# Fitting a helical minibinder to Mini-ribonuclease 3

A protein surface that mixes greasy and polar side chains sets two tasks at once. A binder has to cover the hydrocarbon closely enough to displace water, without stranding the polar groups that water used to satisfy. Our site on Mini-ribonuclease 3, from a Clostridiales bacterium, is such a surface: its helices and loops set leucine, valine and methionine among hydroxyls and charges.

The target sequence: MPLRIAADVAAFSPLQLAYIGDSVYDLLVRTDILKADAKMHCLHQSATQRVNAAAQARALKAIAEHLTEEEADLVRRSRNAHAKHQAPRSSSCAEYNAATALEALLGYLYLSGQMERLYTLFLTIRDAKQEDVHA

The starting 91-residue minibinder: SEEYMDEFFVEIFKSDEFYKFLGENYENLQALTDYLVERFKEWLEENADEDVSDEEIEEMIAEFESEASDFVHEDHLKLAIMLDFYLFHNQ

The two are predicted to dock like this:
């Protein structure tokens, strides 16, 4: 595994974890869209709709009841990571903070080698998205 | 030409040989770039439309060399994550 730093993961800040998690989630989404055999134009639009802050906030909400105590604690701490720096002007603070928390959680799971857990949570997010389309 | 590059990347990211090479050469950014360029040349020979001139093909390859170098350097982290996902799915 080229990048896993399991021994040092606890020392990373929520924003550092979110930096990694941004790439992790983007790739999970794009890989899922590729399996659907979509055209390239549709791939970009579909990915954009799933990785924006509002979509990520909904994704975090969909998995909230499935989190372990450790994971929920990380999410809680990560929601507050921007409290002293700035509030985003283009989306609600709650959505931006939730998106950062999702990314921090996924970054943590990836860097700590919890690949099965990472995929389990991603599939829960994906299944919740399908239910919303039918609603 | 951008459509050819996009189609190539979609195909190469599904290739078992790509991930084997990536795992063996992850730290060697030049080797990764060279691999992608050579695979793109081969792909163009098989997939370019008959009305594409040799001059246009050479121009596409030159442009791709720059794009592949940028991708390998700027998205090196994503390559590692892609490899990890590939290995997990194929275990």
């Amino acid at each position: 595994m080229p990048l896993r730093i399991a021994a040092d993961v606890a020392a990373f800040s929520p924003l550092q974890l979110a930096y990694i998690g941004d790439s992790v989630y983007d790739l999970l989404v794009r890989t899922d869209i590729l399996k659907a055999d979509a055209k390239m134009h549709c791939l970009h639009q579909s990915a954009t709709q799933r990785v924006n802050a509002a979509a990520q906030a909904r994704a975090l909400k969909a998995i909230a009841e499935h989190l372990t105590e450790e994971e929920a604690d990380l999410v809680r701490r990560s929601r507050n990571a921007h409290a002293k720096h700035q509030a985003p002007r283009s989306s609600s603070c709650a959505e931006y903070n939730a998106a950062t928390a999702l990314e921090a959680l996924l970054g943590y799971l990836y860097l700590s080698g919890q690949m099965e857990r990472l995929y389990t949570l991603f599939l829960t997010i994906r299944d919740a998205k399908q239910e919303d389309v039918h609603a | 030409s951008e459509e050819y590059m996009d189609e190539f990347f979609v195909e190469i990211f599904k290739s078992d040989e790509f991930y084997k090479f990536l795992g063996e050469n992850y730290e060697n950014l030049q080797a990764l770039t060279d691999y992608l360029v050579e695979r793109f040349k081969e792909w163009l020979e098989e997939n370019a439309d008959e009305d594409v001139s040799d001059e246009e093909i050479e121009e596409m390859i030159a442009e791709f060399e720059s794009e592949a170098s940028d991708f390998v350097h700027e998205d090196h982290l994503k390559l590692a994550i892609m490899l990890d996902f590939y290995l997990f799915h194929n275990q």

Every structure and binding effect here is a computational prediction, with no experimental measurement behind it. Each variant is compared with its parent, the best design so far. The first parent is the starting design, which has no reliably predicted position on the target.

## D84E

D84E, in the binder's fourth helix, is expected to lower affinity for the target. Glutamate keeps the negative charge and extends it by one methylene. Neither design docks convincingly, so there are no dependable contacts to explain the drop.

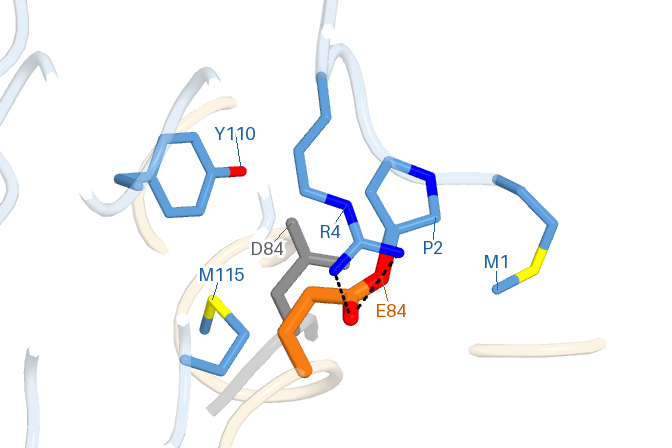
D84E near target M1, P2, R4, Y110 and M115, with the old side chain in gray, the new one in orange and target residues in blue. These views use one predicted model apiece and draw its polar contacts as dashes; the text counts only contacts that most of the models share.

## F85V

The F85V variant shows poorer predicted binding. Valine replaces an aromatic ring on helix 4 with a small branched group. Having less hydrophobic surface to offer may hurt, but the binder's placement is uncertain both before and after.

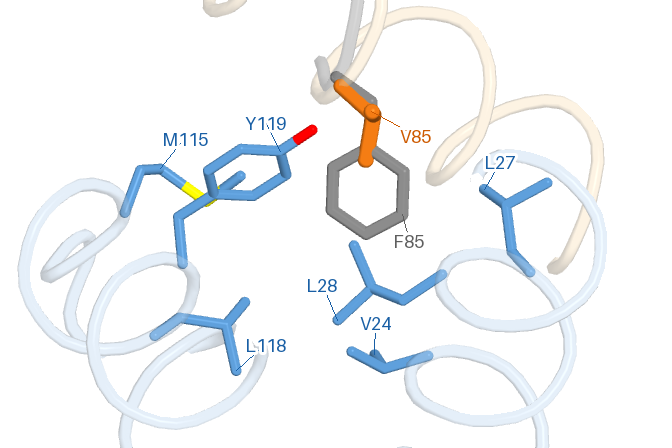
F85V with target V24, L27, L28, M115, L118 and Y119.

## L87N

When L87N is introduced into the parent, modelled binding holds roughly steady. Trading leucine for a polar amide on helix 4 leaves the complex as ill-defined as before, and the substitution is not kept.

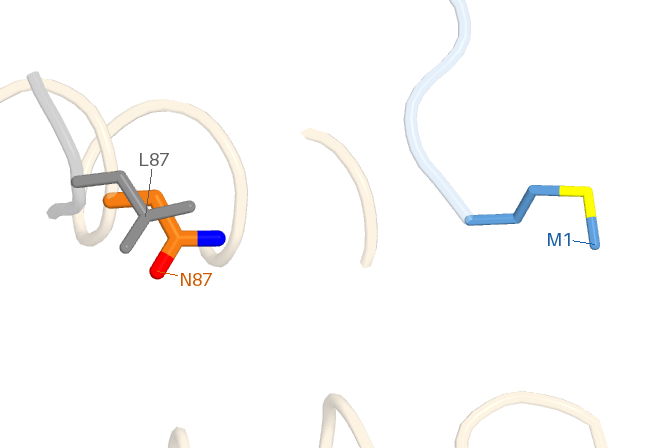
L87N with target M1.

## K78Y

The computed result for K78Y is weaker binding. A flexible, positively charged side chain on helix 4 becomes a neutral ring. With no trustworthy arrangement for either design, the cause remains open.

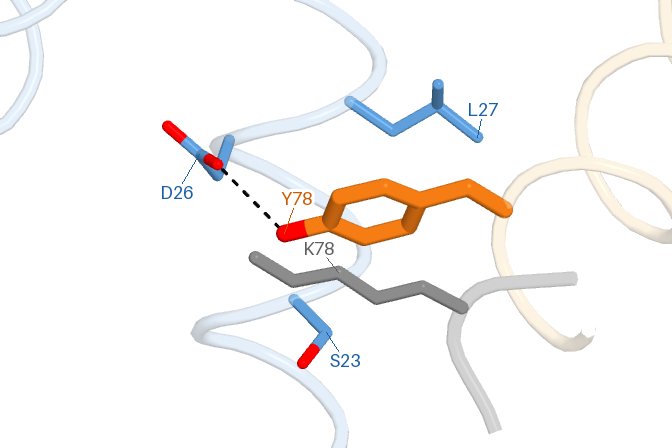
K78Y with target S23, D26 and L27.

## I81R

As a result of I81R, predicted affinity decreases. Arginine puts a long, charged side chain where helix 4 had a compact hydrophobic one. That would be costly to bury, although the model cannot say with confidence where it sits.

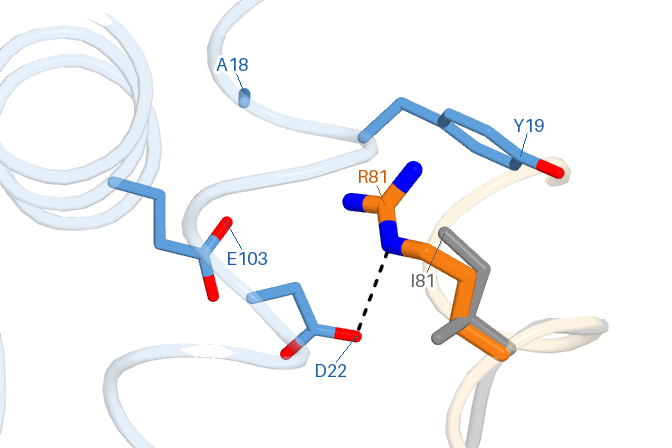
I81R with target A18, Y19, D22 and E103, the old binder laid onto the new pose.

## I81F

I81F is expected to reduce affinity. Phenylalanine keeps the position hydrophobic but is larger and flatter than isoleucine. The binder still finds no definite seat, so we can only suspect that shape matters here as well as greasiness.

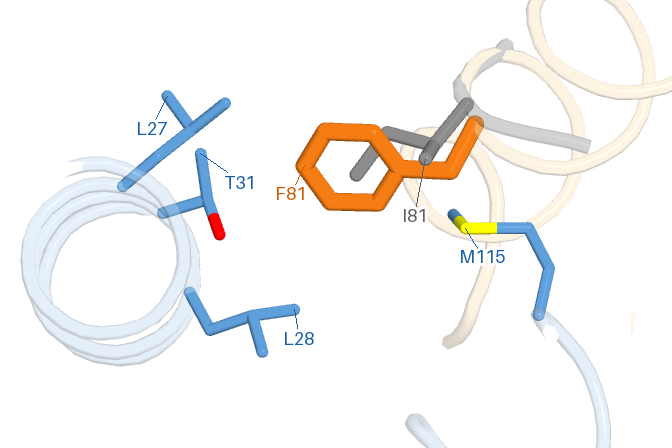
I81F with target L27, L28, T31 and M115, the old binder laid onto the new pose.

## L77Y

The L77Y variant shows better predicted binding, and the binder now takes up a well-defined position. Its Y77, on helix 4, lies against target Y19, I20 and S23 and forms a hydrogen bond with S23.

Tyrosine seems suited to this mixed patch: its ring can cover nonpolar surface, while its hydroxyl offers a directional bond that leucine's side chain cannot make. This variant becomes the parent.

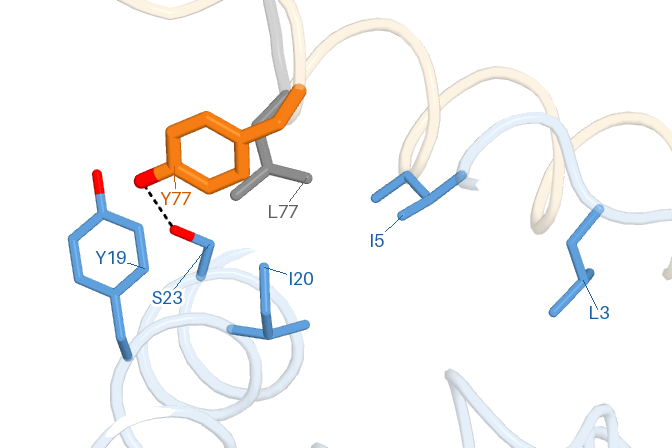
L77Y with target L3, I5, Y19, I20 and S23.

## K78Y on the L77Y parent

When K78Y is introduced into this parent, modelled binding declines sharply. The binder's K78 rests against target S23, right beside the Y77 contact, and with tyrosine in its place the docking becomes unreliable. Either the ring's bulk or the missing charge could be responsible.

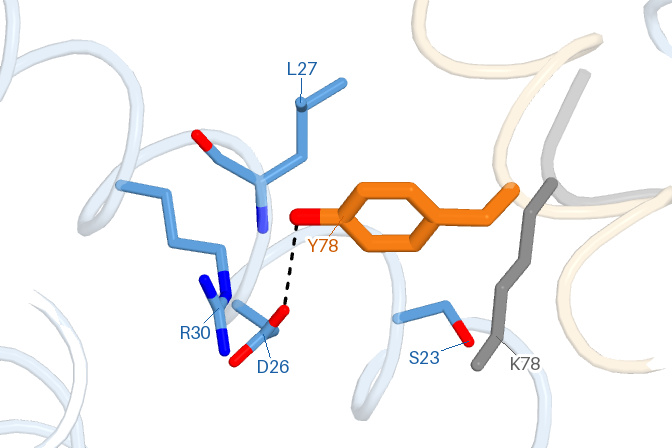
K78Y with target S23, D26, L27 and R30.

## I81N

For I81N, the calculation gives much weaker binding. The parent's I81 packs against target V24 and Y110, whereas the variant has no clear binding mode. An amide is probably a poor match for that nonpolar surface. Together with the arginine and phenylalanine results, this suggests a preference for a medium-sized aliphatic side chain.

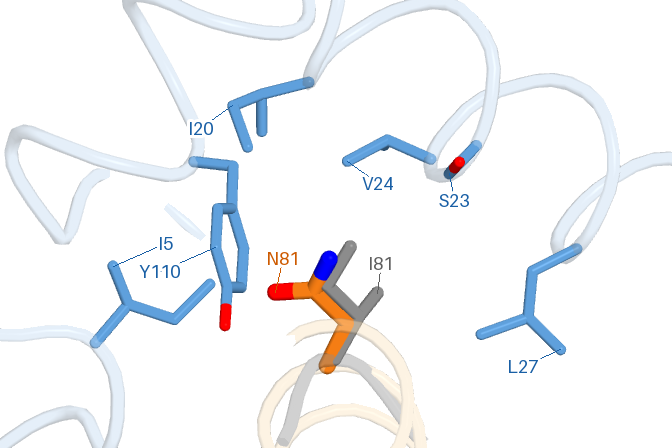
I81N with target I5, I20, S23, V24, L27 and Y110, the variant laid onto the parent's pose.

## K78Q

With K78Q, predicted affinity falls steeply. Glutamine is polar and flexible, yet the binder can no longer be placed with confidence once it replaces the lysine against target S23. Ring bulk therefore seems an incomplete explanation for this position's sensitivity.

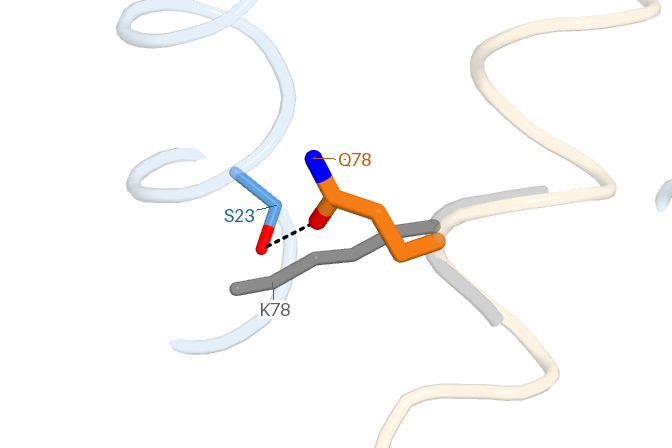
K78Q with target S23.

## F88H

F88H is expected to lower affinity substantially. The binder's F88, late in helix 4, leans on target M115 and E116, and with histidine the complex loses its definition. The smaller, more polar ring probably covers the methionine and the hydrocarbon part of the glutamate less well.

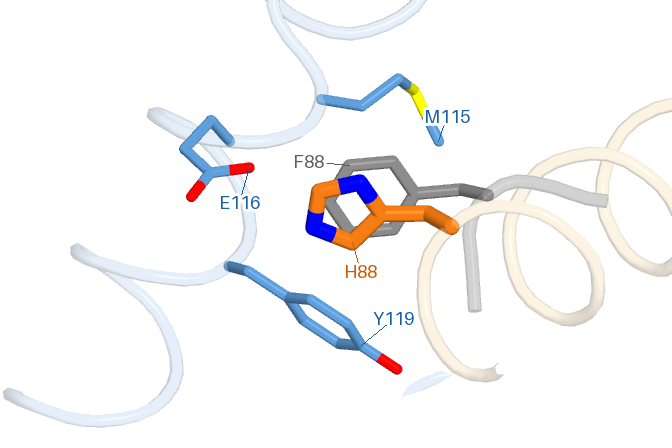
F88H with target M115, E116 and Y119.

## K78M

The K78M variant shows far poorer predicted binding, with no settled position on the target. Methionine resembles lysine's long, unbranched stem but lacks its ammonium group. Tyrosine, glutamine and methionine all remove the positive charge, so that may be what matters. The parent's contact with target S23 does not establish why.

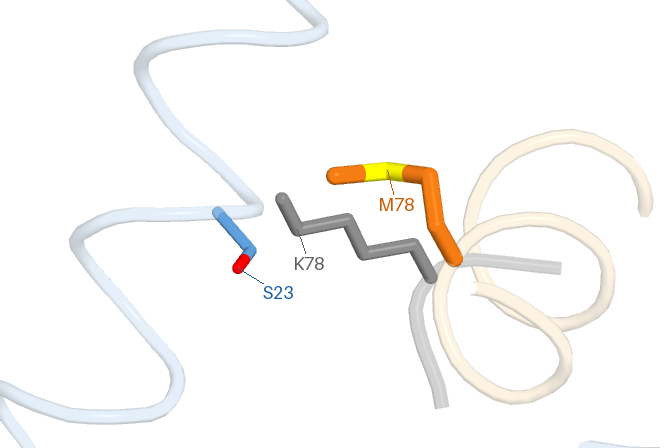
K78M with target S23.

## D6R

When D6R is introduced into helix 1 of the parent, computed binding declines. The binder's D6 sits against target M40, while arginine makes no lasting contact with the target. A hydrogen bond from the backbone of binder G23, in helix 2, to target R4 also disappears. Reversing the charge and lengthening the side chain may shift the binder enough to affect both places.

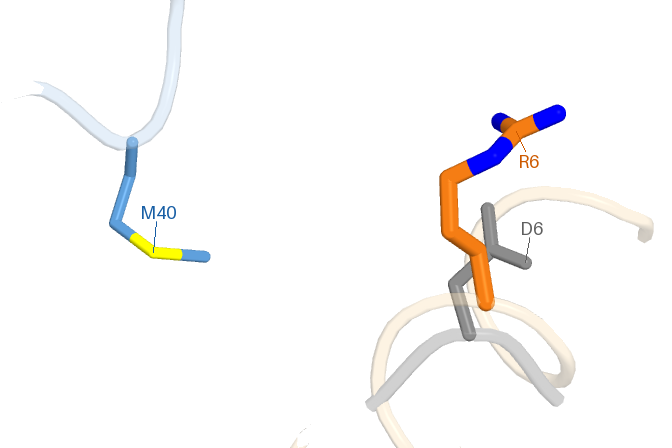
D6R with target M40.

## F85Y

The computed outcome for F85Y is much weaker binding. The parent's F85 nestles among target L27, L28, Y110, M115 and L118, and adding a hydroxyl leaves the docking uncertain. In this parent, the hydroxyl may have no partner to compensate for burying it in such hydrophobic surroundings.

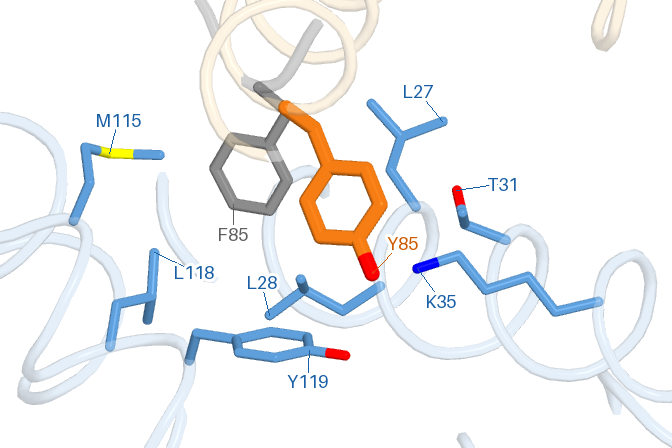
F85Y with target L27, L28, T31, K35, M115, L118 and Y119.

## H89F

As a result of H89F, predicted affinity increases. At the end of helix 4, histidine and phenylalanine both pack against target Y119, so the contacts alone do not explain the gain. A nonpolar ring may simply be easier to bury against tyrosine. The new parent is L77Y/H89F.

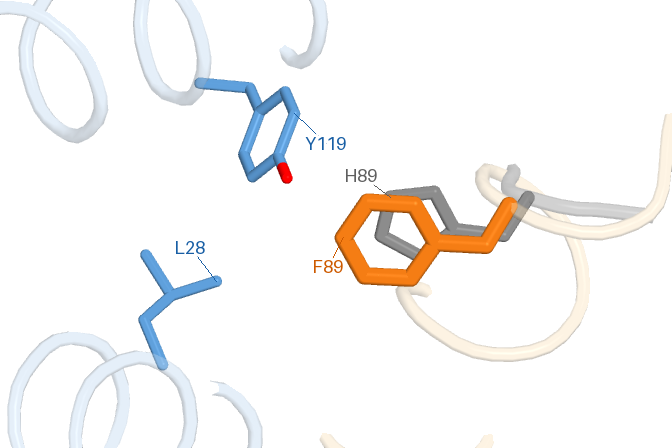
H89F with target L28 and Y119.

## D84V

D84V is expected to cut affinity severely. The binder's D84 touches target Y110 and hydrogen-bonds to it. Valine's side chain cannot make that bond, and the variant has no dependable pose. Since glutamate also fared worse in the starting design, aspartate's short reach may matter alongside its carboxylate.

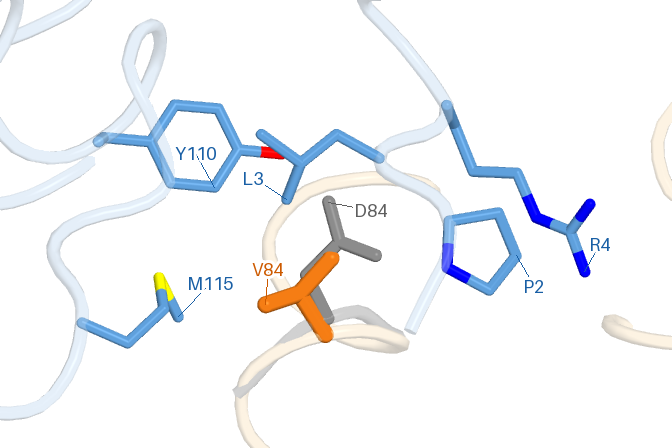
D84V with target P2, L3, R4, Y110 and M115, the variant laid onto the parent's pose.

## F85Y on the L77Y/H89F parent

This F85Y variant shows better predicted binding. The parent's F85 contacts target V24, L27, L28, Y110, M115 and L118. Tyrosine gives up Y110 and L118, keeps the others and makes a hydrogen bond to the backbone of V24. Elsewhere, binder K78 gains contact with target L27, and binder I81 with S23 and L27, while binder Y26 loses contact with target R4.

The same substitution was strongly unfavorable before H89F, the only difference between the two parents. Perhaps F89 seats the helix so that the hydroxyl can find its backbone partner. The parent becomes L77Y/F85Y/H89F.

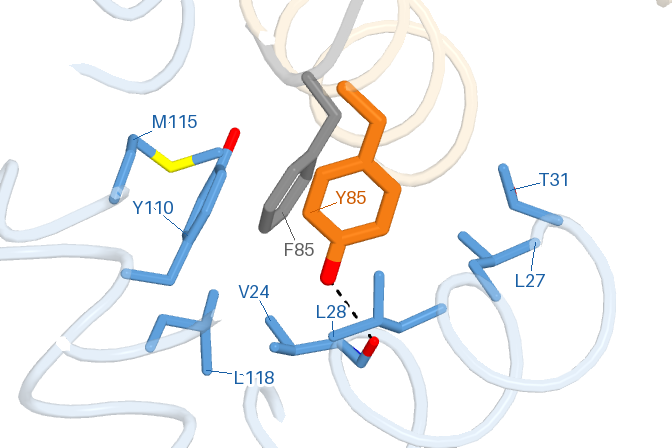
F85Y with target V24, L27, L28, T31, Y110, M115 and L118.

## F89Y

When F89Y is introduced into the parent, modelled binding declines steeply. The binder's F89 now packs against target L28, T31 and Y119, but the tyrosine variant cannot be docked reliably. Histidine and tyrosine both add polarity and both do worse than phenylalanine, suggesting that this spot prefers a plain hydrocarbon ring.

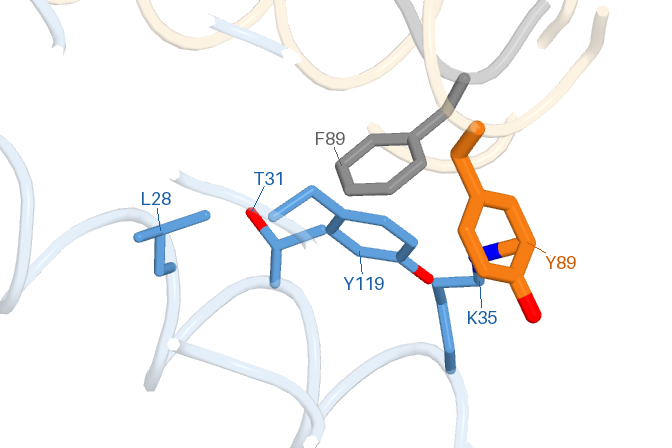
F89Y with target L28, T31, K35 and Y119.

## What this target wants

The best design overall is L77Y/F85Y/H89F, with a confidently modelled interface and far better predicted binding than the start.

Its sequence: SEEYMDEFFVEIFKSDEFYKFLGENYENLQALTDYLVERFKEWLEENADEDVSDEEIEEMIAEFESEASDFVHEDHYKLAIMLDYYLFFNQ

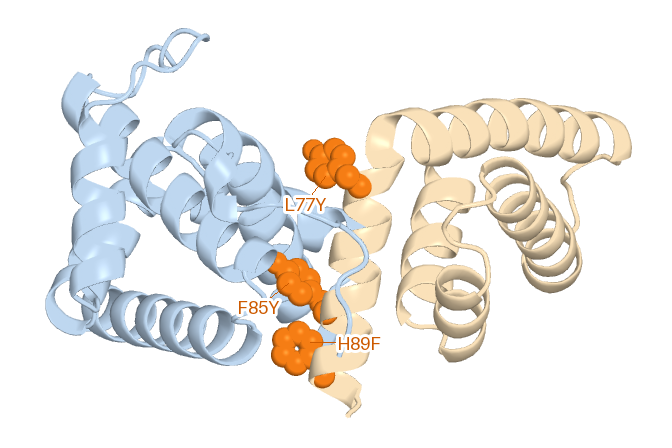
The final complex, with the target in pale blue, the binder in pale orange and side chains that differ from the start as orange spheres.

The predictions favor an interface carried by the binder's fourth helix. At one end, they favor tyrosine at 77, covering target I20 and hydrogen-bonding to S23, with lysine at 78 against S23 and L27. In the middle, they favor isoleucine at 81 against target S23, V24, L27 and Y110, and aspartate at 84 bonded to Y110.

Position 85 calls for an aromatic ring among target V24, L27, L28 and M115, with tyrosine preferred only when F89 is present. Phenylalanine is favored at 88, against target M115, E116 and Y119, and at 89, against L28, T31 and Y119.

Other binder residues add support in the model. D6 and V10 meet target M40, K14 forms a salt bridge with D37, and the G23 backbone bonds to R4. Of these, only D6 was varied.

The predictions argue against neutral replacements for K78, polar or bulky side chains at 81, lengthening or removing the acid at 84, shrinking 85, polar rings at 88 or 89, and arginine at 6. Added hydroxyls are favored where the model finds them a hydrogen-bond partner, and whether it finds one can depend on a substitution a helical turn away.